# Mutating a minibinder against a DUF3788 domain-containing protein

The target is a DUF3788 domain-containing protein.

Target sequence: MLTVIGTKAALWSEFRTYLATHYDHEPNLSIGKKEHDWTIRYRKSGKTLVTLSPEKNGFCVLVVLGKDEVTRAVEADLNPYVKHIFETAKQYHDGRWLWIRPRNKKDIESIKTLLRVKKRPKMTSEK

Starting binder sequence: MDEKILKEIEESLEKLYAFQDFLEDKLIELGRSSDPSSEKEFEKYTFVLSIVDEAIDILQAIKNQ

Computed backbone of the complex, before any changes:
Amino acid sequence: MLTVIGTKAALWSEFRTYLATHYDHEPNLSIGKKEHDWTIRYRKSGKTLVTLSPEKNGFCVLVVLGKDEVTRAVEADLNPYVKHIFETAKQYHDGRWLWIRPRNKKDIESIKTLLRVKKRPKMTSEK
Amino acid sequence: MDEKILKEIEESLEKLYAFQDFLEDKLIELGRSSDPSSEKEFEKYTFVLSIVDEAIDILQAIKNQ
């Protein structure tokens, strides 16, 4: 898993720690039909917050924004990379499917902003 | 709320959660596919998912009244 992710392993581990610290959504491993196809969905009470998928030398963060969330996300402070993904995503019946491949910490911060549109994080003091 | 009605809502939510979970897995599989024919199925199943999502929201709201 981390071997496939490669140089993005630190971003991956820090983001998973952030999710575990600030949200109650449980990680659920799902293995696809092809070998090595797997995802981790963070889900609680019929709400999926975010989905993670390892990829060669990186990983994908899938954020699905419903109709009301799309409206709120228009005003979100997103860096140019993530904002472009949001603005160009196709509008489906359930919302927009944002397949984000973070390159650096700034991309991760924009992803965290998108998650705040979906659900307020826990008020936890970080050390 | 009537205790039997509440139980039926909770049982329905559990079935809807399972269906939603299945649909999300299917849509992730289709969305990762490079096959152009997957787009048509993806669009169809996003419609089904949108209905399931709304049903879950409504039942959760009623349950929490």

Every structure and effect described here comes from a structure prediction model, and no binding was measured.

## Y17D+L27M+F42L+Q60I

With Y17D+L27M+F42L+Q60I, predicted affinity decreases sharply. Binder D17 forms a salt bridge with target R43 but gives up the tyrosine's packing against the target's S45–G46 loop, and I60 cannot make the glutamine's hydrogen bond to that loop's backbone. Binder M27 and L42 keep their aromatic partners. A weaker hold on the loop may be the cost.

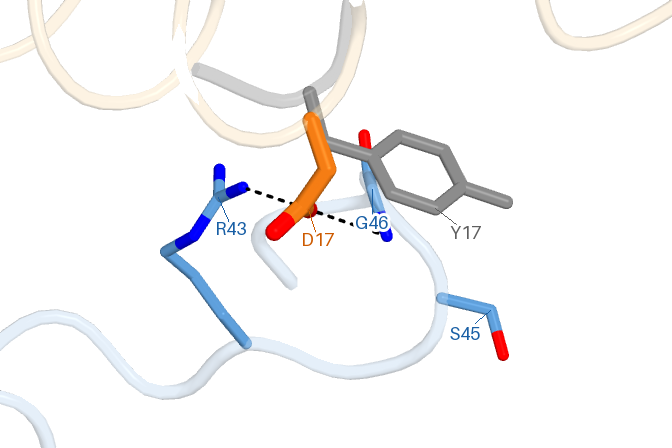
Y17D beside target R43, S45 and G46, with the old side chain gray, the new one orange and target residues blue. Each close-up shows one of several predicted models, with close polar atoms joined by dashes; the text counts only contacts that most of the models share.

## Y17L+E24S+T46N

The modelled interface deteriorates greatly with Y17L+E24S+T46N. Binder L17 only grazes the target. Binder S24 hydrogen-bonds to target R41 but loses the glutamate's salt bridge there and its bond to target T48. Binder N46 gains hydrogen bonds to target D94 while leaving target Y92.

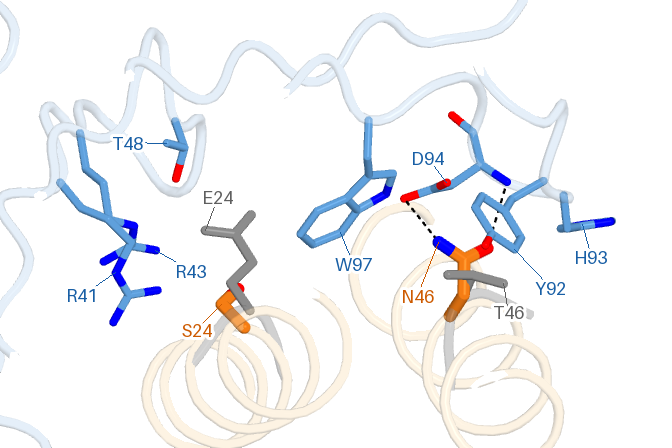
T46N and E24S with target R41, R43, T48, Y92 and D94.

## D21S+D25L+R32M+S37G

D21S+D25L+R32M+S37G leaves predicted affinity about level, and the starting sequence remains the working design. Binder S21 and L25 replace salt bridges to target R41 with a hydrogen bond and packing, respectively. Binder M32 still lies against target W99 but loses the bridge to target D37. These charges seem dispensable, perhaps because binder E24 now also pairs with target R43.

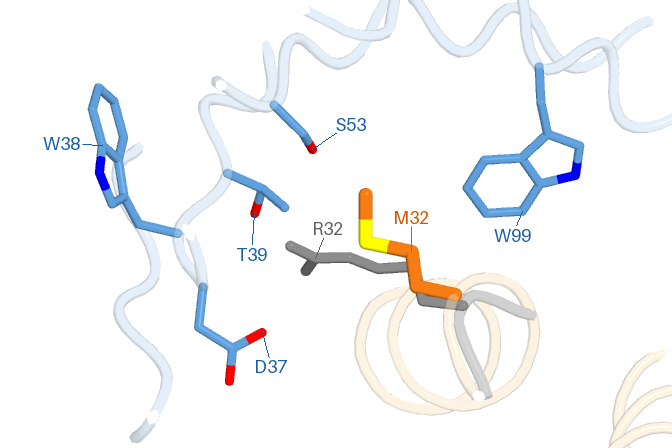
R32M with target D37, S53 and W99.

## E29M+F42M+E43V+T46R

E29M+F42M+E43V+T46R is strongly disfavored by the calculation. Binder R46 bridges to target D94, and binder M29 meets target K33. However, binder positions 39, 42 and 43 all lose contact with target Y92, and M42 also leaves target W97. The new contacts apparently cannot replace this packing around the aromatic rings.

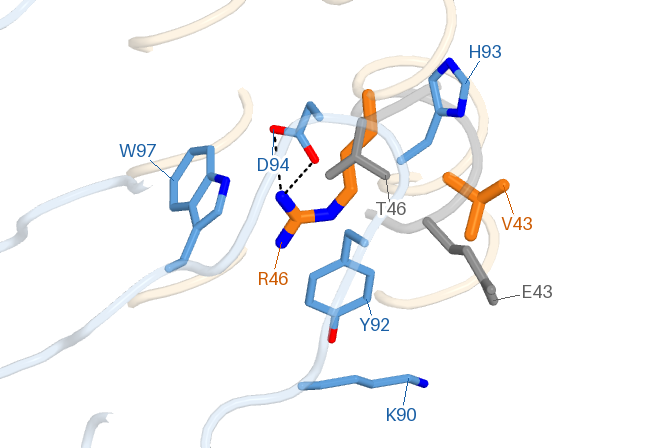
T46R and E43V with target K90, Y92, D94 and W97.

## Y17H+E29K+F42Y+F47M

By the model, Y17H+E29K+F42Y+F47M is much less likely to bind. Binder Y42 and M47 keep their partners, and K29 gains a hydrogen bond to target S30. The smaller H17 only brushes target S45 and G46, while binder Q20 loses G46, again suggesting that this loop matters.

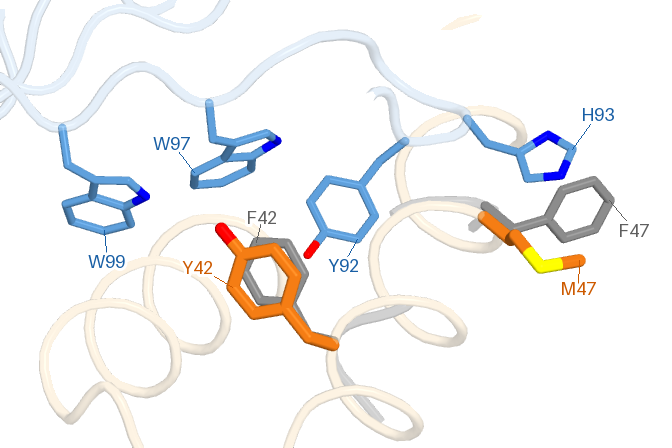
F42Y and F47M with target Y92, H93 and W97.

## E8K+Q20H+D25L+E43V

With E8K+Q20H+D25L+E43V, predicted affinity increases, and this variant becomes the working design. Binder H20 preserves the glutamine's hydrogen bonds to target R43 and the G46 backbone. Binder L25 rests against target R41, V43 against target Y92, and K8 makes no lasting contact. Binder E24 adds a bridge to target R43, and binder I28 reaches target W97.

Leucine may suit the hydrocarbon stretch of the arginine side chain, and valine the tyrosine ring. Both mutations appeared earlier without a gain, however, and no single change can take the credit.

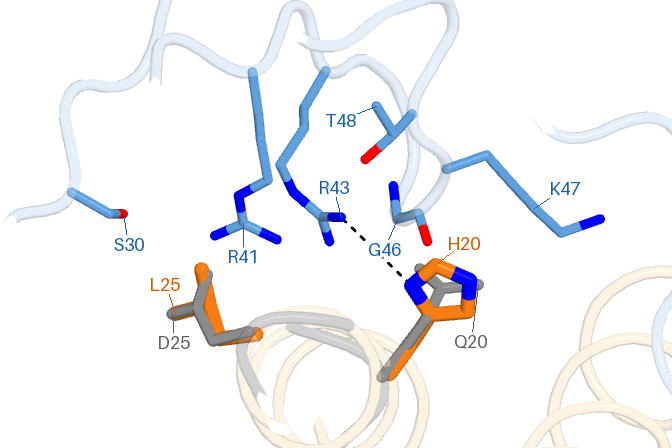
Q20H and D25L with target S30, R41, R43 and G46.

## D2S+I5M+E39Q+V43E

The modelled interface is essentially unchanged by D2S+I5M+E39Q+V43E, which is not carried forward. Binder positions 2 and 5 make no persistent target contact. Binder Q39 loses the salt bridge to target K90 and most contact with target Y92, but binder E43 supplies both. The acid can apparently sit at either position, a helical turn apart.

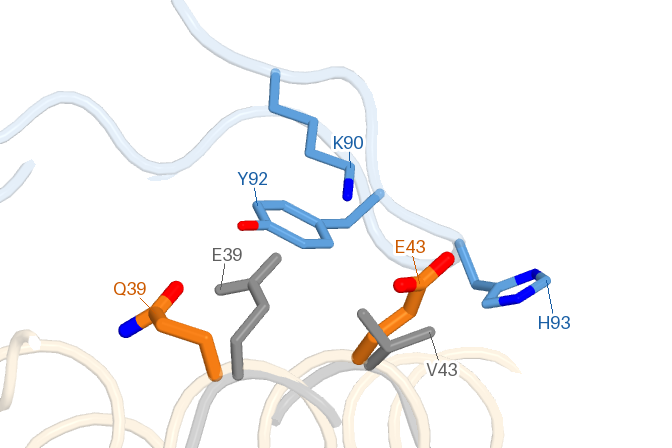
V43E and E39Q with target K90 and Y92.

## D21E+E24Q+G31A+Q60E

D21E+E24Q+G31A+Q60E is computed to be highly unfavorable. Binder Q24 keeps its hydrogen bond to target T48 but, being neutral, loses the bridges to target R41 and R43, a plausible cause. Binder E21 retains its bridge to R41, while E60 lets go of target S45. Binder A31 contacts target W99 as binder R32 leaves it.

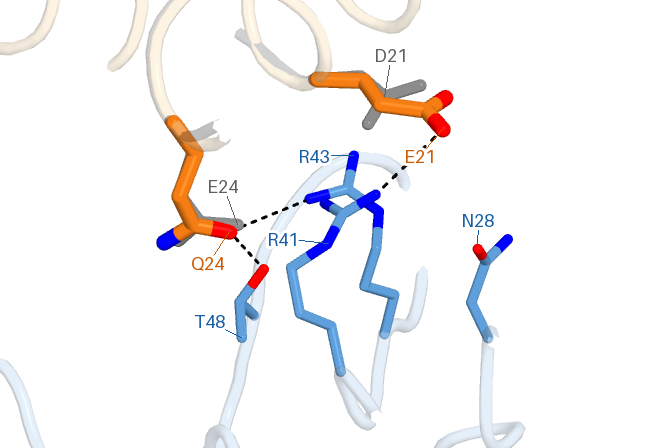
E24Q and D21E with target R41, R43 and T48.

## Y17I+L25I+L27I+Q60Y

Predicted affinity decreases with Y17I+L25I+L27I+Q60Y. Binder I17 touches target G46 but no longer S45, and Y60 lies against S45 without the backbone hydrogen bond. Binder I25 and I27 keep their partners, although isoleucine suits a helix less well than leucine. Binder H20 also loses its bond to target R43.

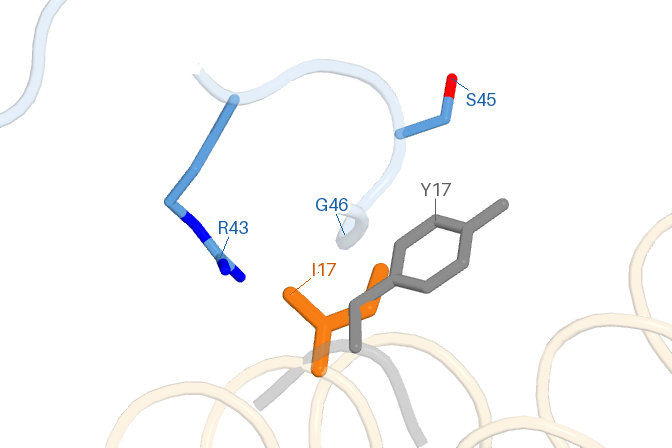
Y17I with target R43, S45 and G46.

## L25E+I28M+R32F+T46M

L25E+I28M+R32F+T46M makes the modelled interface deteriorate markedly. Binder E25 bridges to target R41 and M28 spreads onto target T39 and T51, but F32 loses the arginine's polar links to target D37 and S53. Binder M46 exchanges target D94 for W97. As with asparagine and arginine at position 46, binder L49 also loses D94, so the compact threonine may fit best.

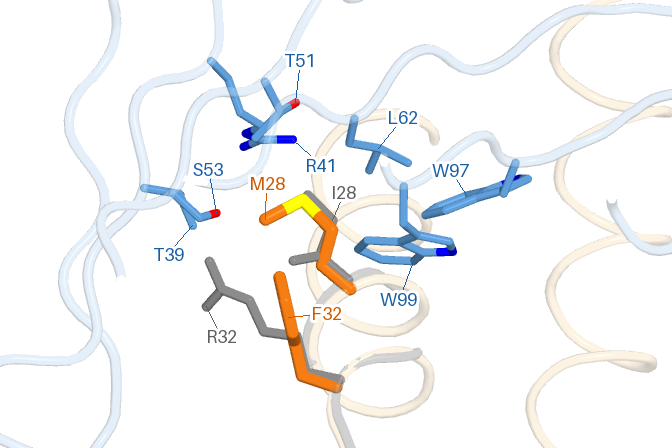
I28M and R32F with target T39, T51, S53, L62, W97 and W99.

## D21S+G31A+S50A+D53T

D21S+G31A+S50A+D53T is heavily disfavored by the calculation, which cannot place the binder reliably, so the new contacts are unknown. In the working design, binder D21 pairs with target R41 and binder S50 meets target H93 and D94. Binder G31 and D53 only skim target W99 and K47, respectively. D21S was tolerated earlier, which casts suspicion on the other mutations or the combination.

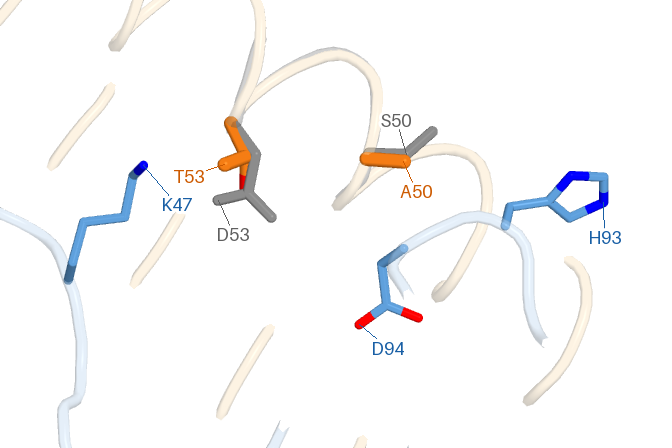
S50A and D53T laid onto the earlier design's pose, with target K47, H93 and D94.

## E24D+L27M+L49I

The modelled interface improves with E24D+L27M+L49I, and this variant becomes the working design. The shorter binder D24 retains the bridges to target R41 and R43 and the hydrogen bond to target T48. Binder M27 stays against target W97, and I49 against target D94. Binder H20 gains target K47 and I28 trades target W97 for T51, while S50 loses target H93. Such modest shifts do not clearly explain the gain, which may reflect a better overall fit.

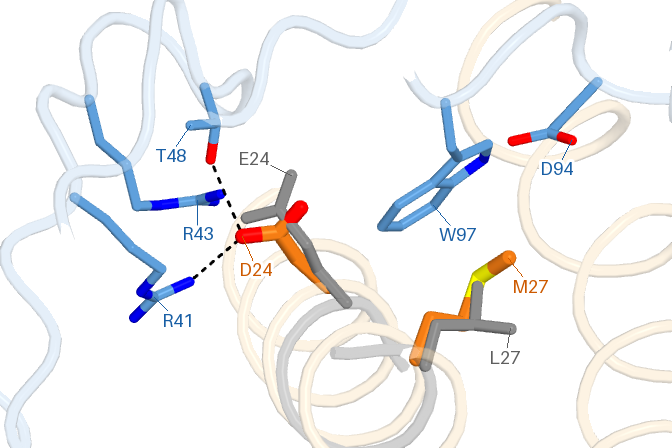
E24D and L27M with target R41, R43, T48 and W97.

## D21V+L25K+M27V+D53Q

With D21V+L25K+M27V+D53Q, the binder is far less likely to bind, by the model, and its position becomes too uncertain to read contacts. Binder V21 removes an acid that paired with target R41 and R43, while K25 puts a positive charge where leucine met R41. Repulsion is plausible, but a shorter side chain at binder position 27 or the lost acid at 53 could also contribute.

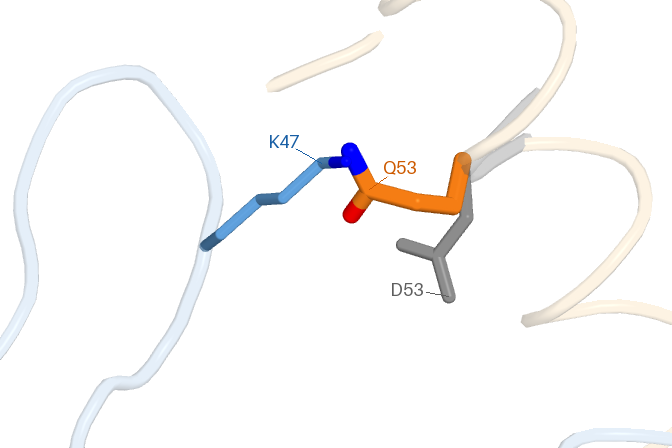
D53Q laid onto the earlier design's pose, with target K47.

## D21M+G31N+F47E

D21M+G31N+F47E brings a large decrease in predicted affinity. Binder M21 touches target R43 but cannot form salt bridges, and binder D24 loses its own bridge to R43. Binder E47 stays against target H93. Binder N31 gains contacts with target W97 and W99, yet every variant replacing this glycine has fared badly, hinting that space there is tight.

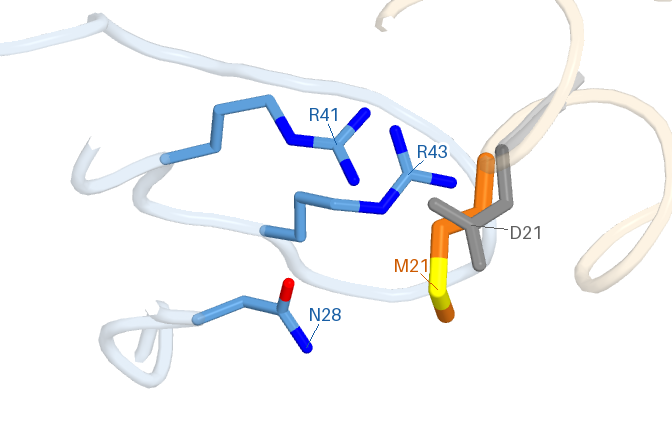
D21M with target N28, R41 and R43.

## Y17K+E39Y+D57S

Y17K+E39Y+D57S is computed to be very unfavorable. Binder K17 keeps only target G46, and Y39 reduces the salt bridge with target K90 to a hydrogen bond. Binder S57 loses the bridge to target K47, and binder H20 and I56 leave K47 too. The region around the target's S45–K47 segment again seems sensitive.

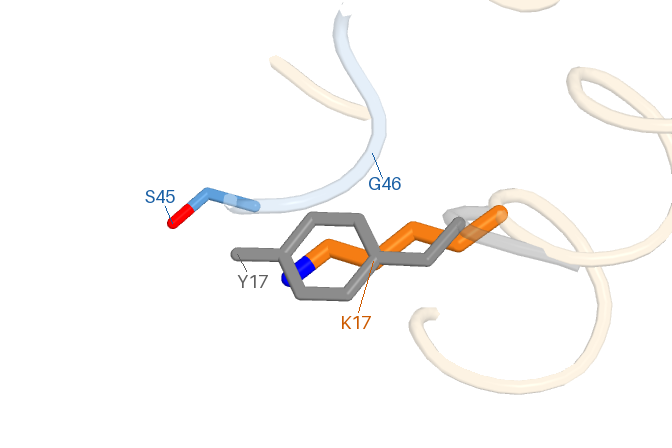
Y17K with target S45 and G46.

## D21S+D24E+S50A

Predicted affinity holds steady with D21S+D24E+S50A, so the working design stays. Binder S21 hydrogen-bonds to target R41, E24 maintains the bridges to target R41 and R43, and A50 still touches target D94. Since D21S and S50A are tolerated together here, G31A or D53T is the likelier source of the earlier uncertain placement.

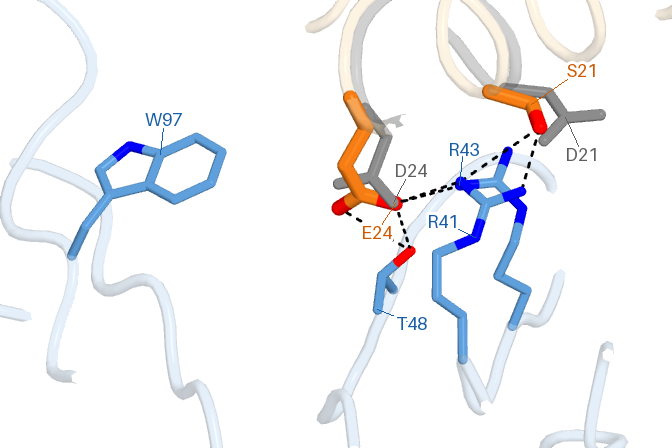
D24E and D21S with target R41, R43 and T48.

## What the predictions favor

The best design carries E8K+Q20H+E24D+D25L+L27M+E43V+L49I. It is favored over the start, and its interface is predicted with confidence.

Final binder sequence: MDEKILKKIEESLEKLYAFHDFLDLKMIELGRSSDPSSEKEFVKYTFVISIVDEAIDILQAIKNQ

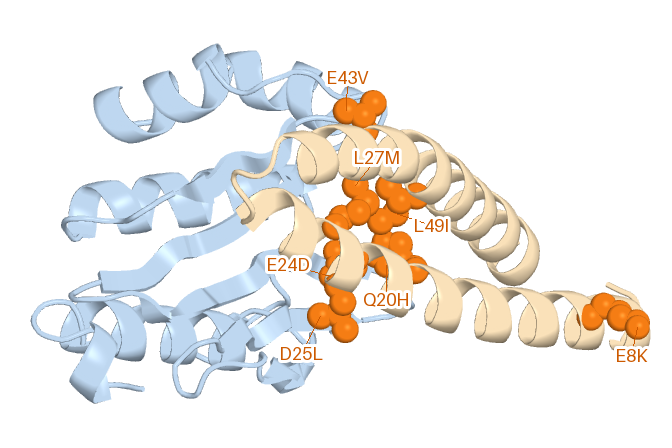
The final complex, with the target pale blue, the binder pale orange and side chains that differ from the start as orange spheres.

Because mutations came in groups, these preferences are inferences. At target R41 and R43, the predictions favor an acid at binder position 24, supported by aspartate or serine at 21 and a hydrogen-bonding histidine or glutamine at 20. Leucine at 25 suits the flank of R41. Along the target's S45–K47 segment, they favor binder Y17 for packing, Q60 for a backbone hydrogen bond and D57 for a salt bridge.

On the target's aromatic surface, the model prefers methionine or leucine at binder position 27 against W97, binder F42 against Y92 and W97, and binder F47 against H93. Binder I28 covers target L62, and the compact binder T46 lies by target Y92 and D94. An acid at binder position 39 or 43 can serve target K90.

The predictions argue against neutralizing binder position 24, adding a side chain at G31, or replacing Y17, F42, T46, D53 or Q60. Every variant that does so is disfavored, even when it makes new contacts.